# Changing a nanobody against a DUF4242 protein

The surface this nanobody covers is a patch of helices and neighbouring loops, part hydrophobic and part charged, on a DUF4242 domain-containing protein from Mycolicibacterium brumae. All structures and binding outcomes here are computed, and none comes from an assay.

Target sequence, possibly one domain of the protein: MTATSYFLVEWYGPELLDRPLDEAVAILDGAASRGTDPVRLMMAVSAPADEVIYGVFAAESGAAVRRVCLSAGCPPDRMVNDIDARVVGAPC

Starting nanobody: DVQLVESGGGLVQPGGSLRLSCAASGRTSGLPVMGWFRQAPGKAREFVVAISRGGDTLDAVSLEGRFTISRDNAKNTVYLQINSLRPEDTAVYYCASYGYLVEGGIHSPGALSYWGQGTLVTVSS

Here is the predicted structure of the unmutated complex.
């Protein structure tokens, strides 16, 4: 994990919110699998009241995340590099 | 609806260069990604290059960096600069645009929202 960082991606737009979140996850995950970059989608969050979808990615660079998102047809509207994240309350 | 009109195709010699243009009109506010495909005689359409509204690019690895895409968002136009042309680059070049979330990826011709009519590039001595 020493070369891996986390990235927060934001997508804005009502067109994205009309799609089920599971469909967006599947398309993004498929794009990551087809690419040559070691990119993994860790979490996706839909916040429809704010008209935004968030994605947390693990990757070696922000450029790799941008390429995966572009290949999925949803280039980031905003990306925050090198975020810190914790999953809390994992199932027992 | 979106209309895409390509221009700039023609006959060029090997080693030459050519610049293609694609102008988008209609409902262009939802074009996060635009790109180029090509179809050589007797072959399937293949992905060449794409560019996002923000300027990020993705190109086919096999093209060895000879193809450069750029985008003028104010004119809703993308450009394809083709350098060091080879006879195997002979094809009809199609402009394409994508909606959000492309199943199978933007390199898949079956997933595209809009296509242009194509412009022929012939590379011949």
């Amino acid at each position: 994990m020493t070369a891996t960082s986390y990235f927060l991606v934001e997508w804005y737009g009502p067109e994205l919110l009309d799609r089920p979140l599971d469909e967006a996850v599947a398309i993004l995950d498929g794009a990551a699998s087809r690419g040559t970059d070691p990119v993994r989608l860790m979490m996706a969050v839909s916040a429809p009241a704010d008209e935004v979808i968030y994605g947390v990615f693990a990757a070696e660079s922000g450029a790799a995340v941008r390429r995966v998102c572009l290949s999925a047809g949803c280039p980031p509207d905003r990306m925050v590099n090198d975020i810190d994240a914790r999953v809390v309350g994992a199932p027992c | 609806d979106v209309q895409l009109v390509e221009s700039g195709g023609g006959l060029v010699q090997p080693g030459g260069s050519l610049r293609l243009s694609c102008a988008a009109s209609g409902r262009t506010s939802g074009l996060p990604v635009m790109g180029w495909f090509r179809q050589a005689p007797g072959k399937a359409r293949e992905f060449v290059v794409a560019i996002s509204r923000g300027g990020d690019t993705l190109d086919a690895v096999s093209l060895e960096g000879r193809f450069t895409i750029s985008r003028d968002n104010a004119k809703n136009t993308v450009y394809l600069q083709i350098n060091s042309l080879r006879p195997e680059d002979t094809a009809v070049y199609y402009c394409a645009s994508y909606g959000y979330l492309v199943e199978g990826g933007i390199h898949s011709p079956g997933a595209l929202s809009y296509w242009g009519q194509g412009t022929l590039v012939t590379v011949s001595s």

Residues are numbered sequentially along each chain, without an antibody numbering scheme. Every change is made in the binder, and each variant is built from the current lead, which at first is the starting nanobody.

1. How would L58I, in CDR2, alter the interaction with the target? Prediction: it likely wouldn't. Leucine rests against the target's helix residues L70 and S71, while isoleucine keeps only L70. The contact with S71 seems dispensable here, and the current lead stays.

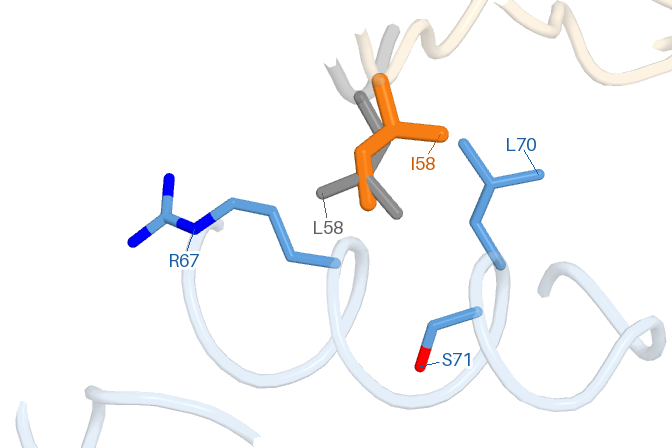
L58I beside target R67, L70 and S71, with the old side chain gray, the new one orange and the target's residues blue. Each close-up shows one of several predicted models, with close polar atoms joined by dashes; the text counts only contacts that most of the models share.

2. Does the L101R variant bind more tightly than the current lead? Prediction: no, binding is weaker. This CDR3 leucine nestles among the target's L16, R19, A24, I27 and C74, and with arginine the complex cannot be modelled reliably. A largely hydrophobic pocket bordered by an arginine probably suits a long, positive side chain poorly. The change is dropped.

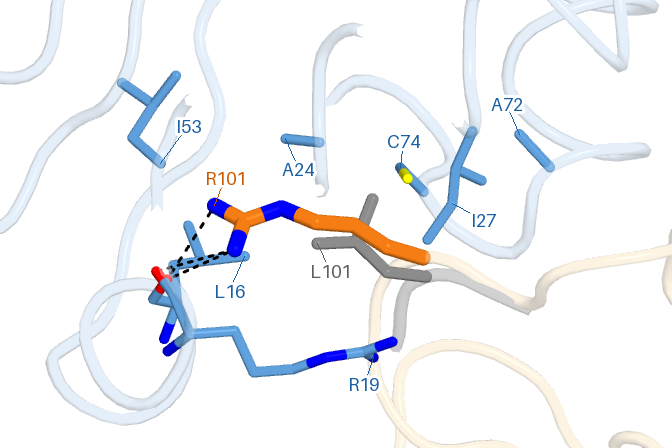
L101R among target L16, R19, A24, I27 and C74.

3. How does P32K+L101G+V102L look for binding? Prediction: poor; binding deteriorates. In the current lead, P32 of CDR1 meets target P75, L101 occupies its pocket, and V102 lies against target A72 and G73, with a backbone hydrogen bond to A72. The variant has no dependable placement and is discarded. Glycine would leave the pocket empty, but any of the changes could be responsible.

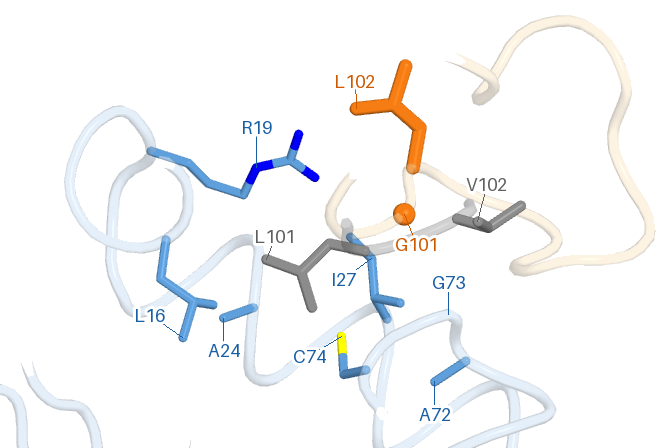
L101G and V102L near target L16, I27, A72, G73 and C74.

4. What would G104K, in CDR3, do to the interaction? Prediction: probably very little. Glycine and lysine both just graze target R34, which suggests that the added side chain finds room but no useful partner. The current lead stands.

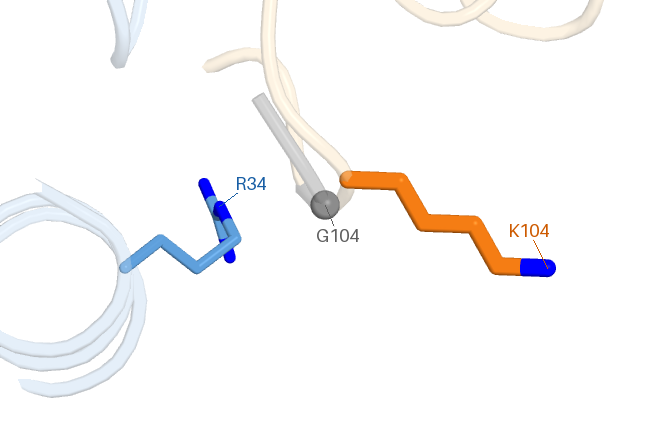
G104K near target R34.

5. Does E103P+I106V+S108D, all in CDR3, bind more tightly than the current lead? Prediction: yes, it does. Proline keeps the glutamate's contact with target I27. Valine gives up the isoleucine's contact with target L70 but still lies against S71, with the backbone hydrogen bond intact. Position 108 makes no lasting contact before or after. Proline may stiffen the loop and suit the nonpolar I27 better than a charge does, though no change is tested alone. This variant becomes the current lead.

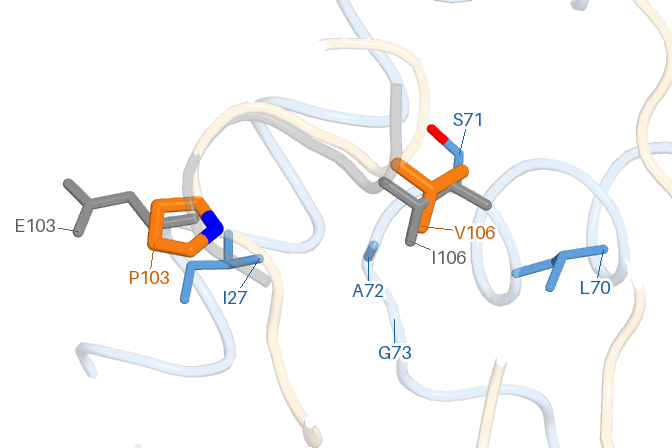
I106V and E103P with target I27, L70, S71, A72 and G73.

6. How does S52R+L58R+L101S look for binding? Prediction: very poor; binding falls sharply. In the current lead, S52 of CDR2 meets target P75, L58 covers R67, L70 and S71, and L101 fills its pocket while its backbone bonds to that of target G73. The variant finds no convincing fit and is dropped. Arginine could be repelled by R67, and serine would underfill the pocket, but the effects cannot be separated.

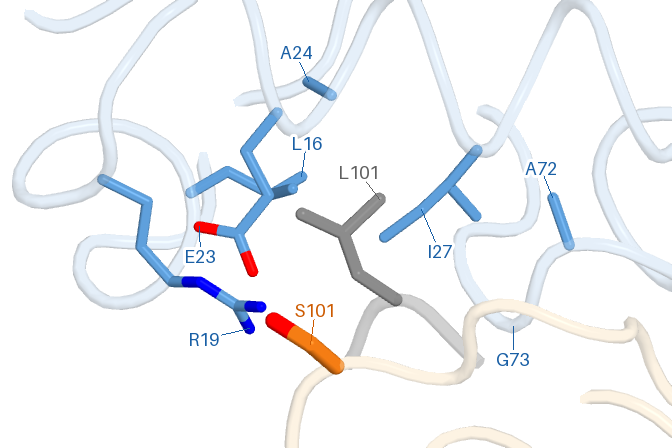
L101S, with the variant laid onto the earlier design's pose, near target L16, R19, E23, A24 and I27.

7. How would T57Y, in CDR2, affect the interaction? Prediction: it would likely stay the same. Threonine only brushes target L70, and the much larger tyrosine does no more. The ring seems to add no useful contact surface, and the current lead is kept.

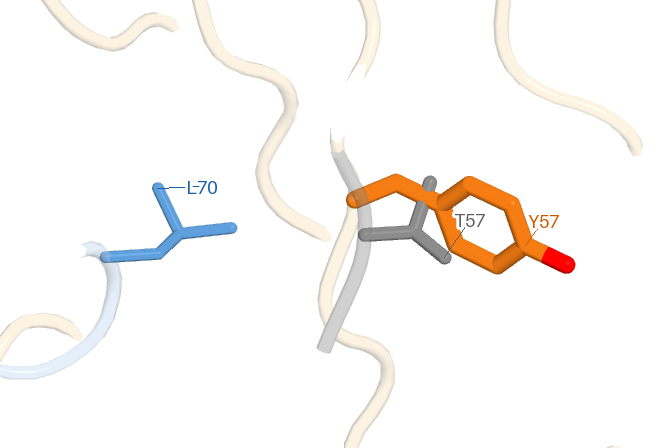
T57Y near target L70.

8. Is S52Y+G104V+G105L a tighter binder than the current lead? Prediction: no, it is far weaker. Beforehand, S52 sits against target P75, the backbone of G104 hydrogen-bonds to target R34, and G105 skims R34 and S71. Afterwards, no trustworthy complex emerges. Each change enlarges a small residue, so crowding or a distorted CDR3 is plausible, with no single culprit identified. None is kept.

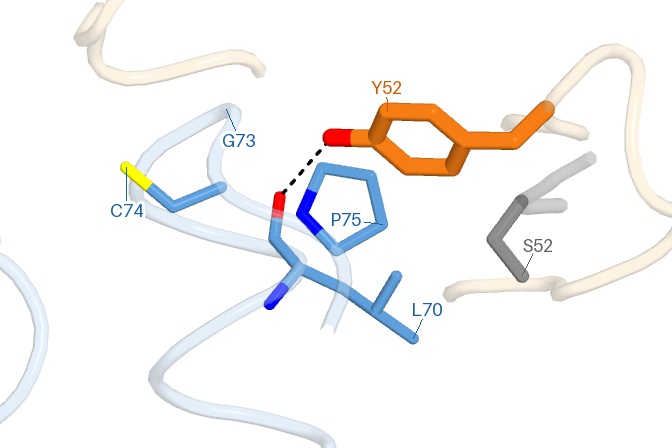
S52Y beside target L70, G73, C74 and P75.

9. How does G99S, in CDR3, look for binding? Prediction: unremarkable, with binding about the same. Like glycine, serine makes only glancing contact with target G73. This position apparently accepts a side chain, but the current lead stays.

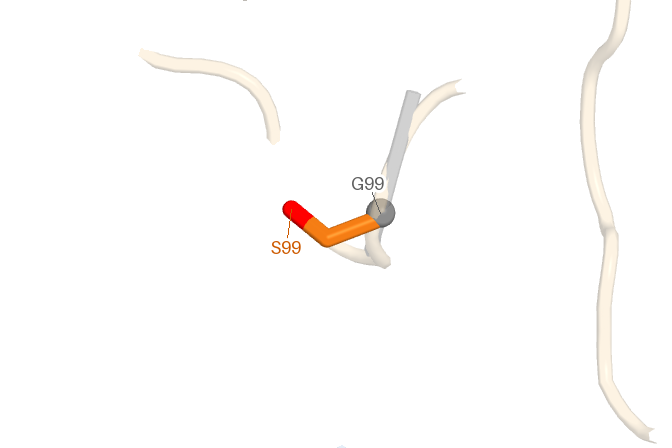
G99S, with no target residue close enough to be drawn.

10. What would G105W do to the interaction? Prediction: it would weaken it greatly. Glycine only skims target R34 and S71, yet with tryptophan the binder has no reliable placement. The loop may need glycine's backbone freedom here, or may lack room for a large ring. A residue can matter while making little contact, and G105 stays.

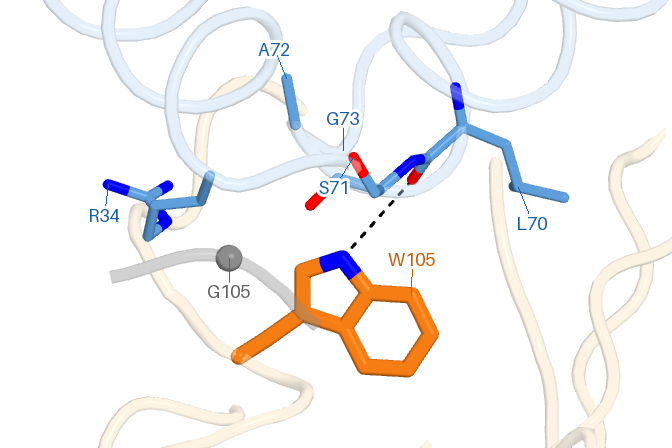
G105W near target R34, L70, S71, A72 and G73.

11. Does G30N+G99I+L112P bind more tightly than the current lead? Prediction: yes, binding is tighter. In CDR1, asparagine reaches target E15, where glycine had no lasting contact. In CDR3, position 99 still just grazes target G73, and position 112 has no steady partner either way. The new polar contact may help, as may a firmer CDR3, but the credit belongs to the set. All are carried into the current lead.

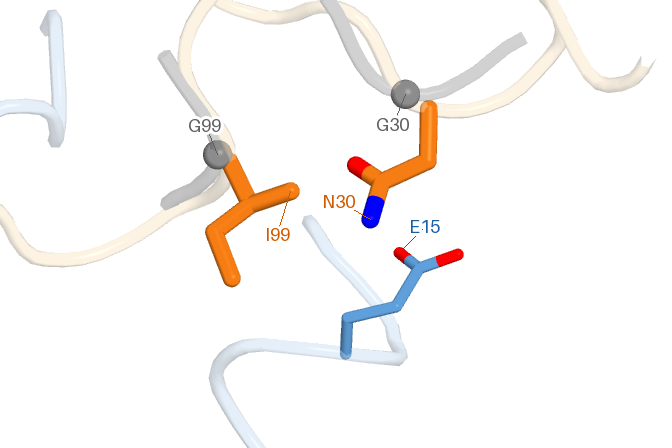
G30N and G99I, shown with target E15.

12. How does L101I+P103L+G104N look for binding? Prediction: very poor; binding deteriorates greatly. In the current lead, L101's pocket also takes in target E23, P103 rests on I27, and the backbones of P103 and G104 hydrogen-bond to target R34. The variant cannot be placed with confidence and is rejected. Isoleucine's earlier branching may fit the pocket badly, or replacing proline and glycine may reshape the loop.

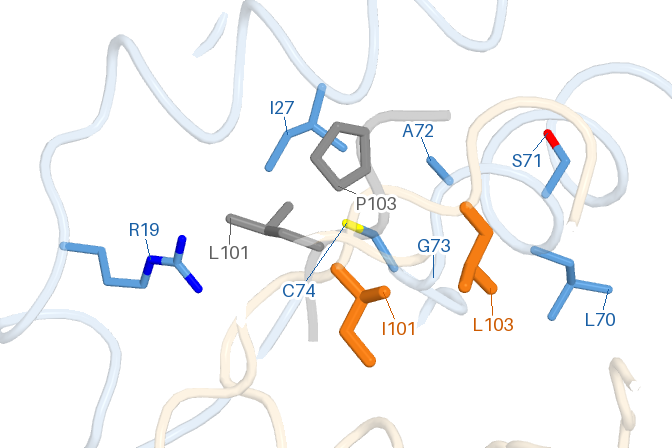
L101I and P103L near target R19, I27, A72, G73 and C74.

13. How would A50K+Y100H+G105K alter the interaction? Prediction: it would be much weaker. A50 of CDR2 lightly touches target L70, and G105 skirts target R34 and S71. Y100 of CDR3 lies against target E15, L16 and C74, and its backbone hydrogen-bonds to R19. The modelled variant settles on no clear binding mode and is dropped. A smaller, more polar ring could hurt, but so could either lysine.

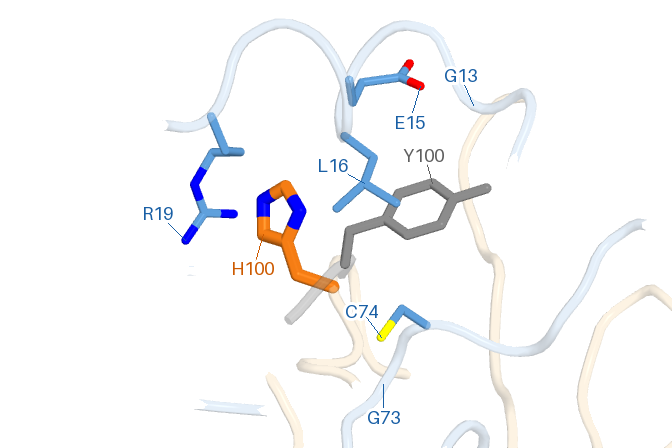
Y100H, with the variant laid onto the earlier design's pose, near target G13, E15, L16, R19 and C74.

14. Does Y100L+G105Q+V106L bind more tightly than the current lead? Prediction: no, binding is far weaker. The changes remove the ring beside target L16 and C74, replace the glycine near R34, and enlarge the valine that sits against S71. No credible complex results, so the current lead stays. Because G105 changes too, this does not show whether leucine alone could stand in for tyrosine.

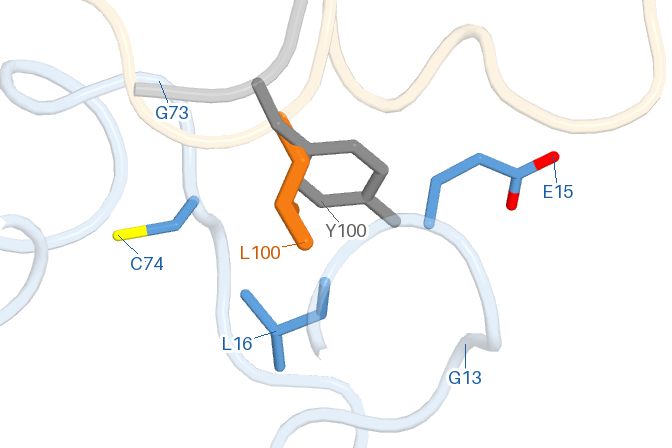
Y100L beside target G13, E15, L16, G73 and C74.

15. How does H107D, in CDR3, look for binding? Prediction: promising; binding improves. Histidine brushes target R34, whereas aspartate holds no lasting contact, so the contacts do not explain the gain. Longer-range attraction to the positive R34 is possible, although no salt bridge appears. This variant becomes the current lead.

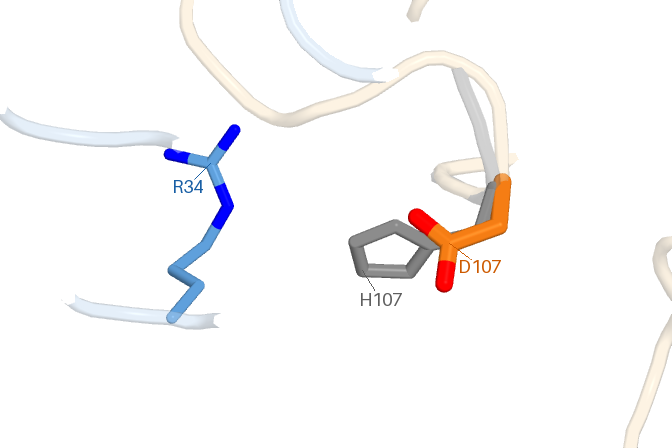
H107D near target R34.

16. What would Y100D do to the interaction? Prediction: it would weaken it severely. Tyrosine lies against target G13, L16 and C74, with its backbone bonded to R19, while aspartate keeps no steady contact. The binder shifts position: L101 loses target E23 and its backbone bond to G73, and V102 loses G73 as well. A short, charged side chain probably cannot replace a broad ring on this mostly nonpolar spot. The change is dropped.

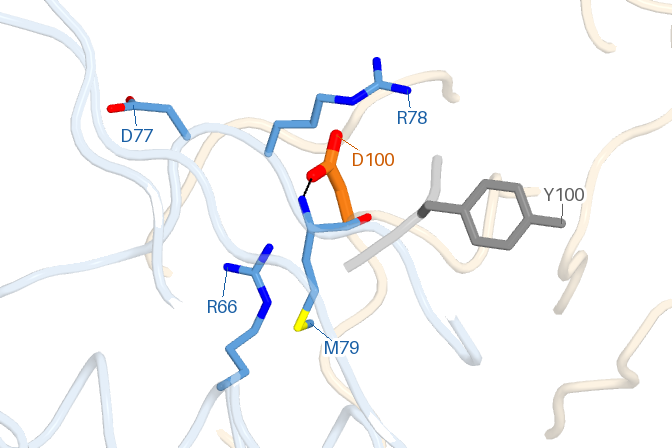
Y100D, with the old binder laid onto the new pose, near target R66, D77, R78 and M79.

The best design is variant 15, which carries G30N+G99I+E103P+I106V+H107D+S108D+L112P. It is predicted to bind far better than the starting nanobody, with a confidently modelled interface.

Final nanobody: DVQLVESGGGLVQPGGSLRLSCAASGRTSNLPVMGWFRQAPGKAREFVVAISRGGDTLDAVSLEGRFTISRDNAKNTVYLQINSLRPEDTAVYYCASYIYLVPGGVDDPGAPSYWGQGTLVTVSS

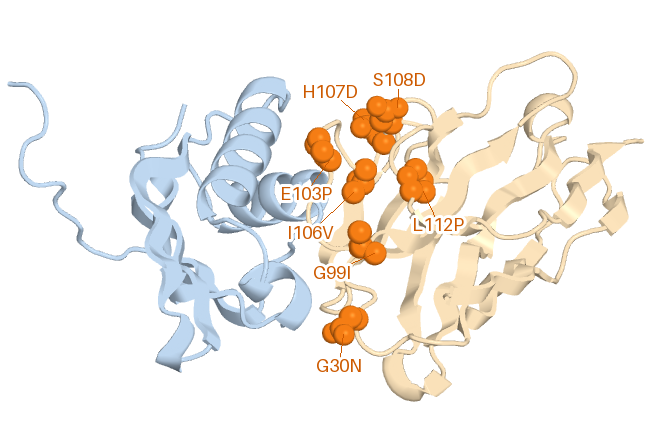
The whole final complex, with the target pale blue, the binder pale orange and the side chains that differ from the start as orange spheres.

For this target, the predictions favor an interface centred on CDR3: tyrosine at binder position 100 against target L16 and C74, and leucine at 101 in the pocket around L16, A24 and I27. Beside them, V102 and V106 make backbone hydrogen bonds to target A72 and S71, P103 rests on I27, and G105 probably preserves the loop's shape. Aspartate is favored over histidine at 107.

Around this core, the favored design has binder N30 against target E15, P32, V33 and S52 against P75, and D56 in a salt bridge with R66. Leucine or isoleucine at 58 covers target L70, and positions 57 and 99 appear tolerant.

The predictions argue most directly against a negative charge at 100, a positive charge at 101 and bulk at 105. Every variant that replaces Y100, L101 or G105 is predicted to bind more weakly. Large side chains at 52 also warrant caution, though they are tested only alongside other changes.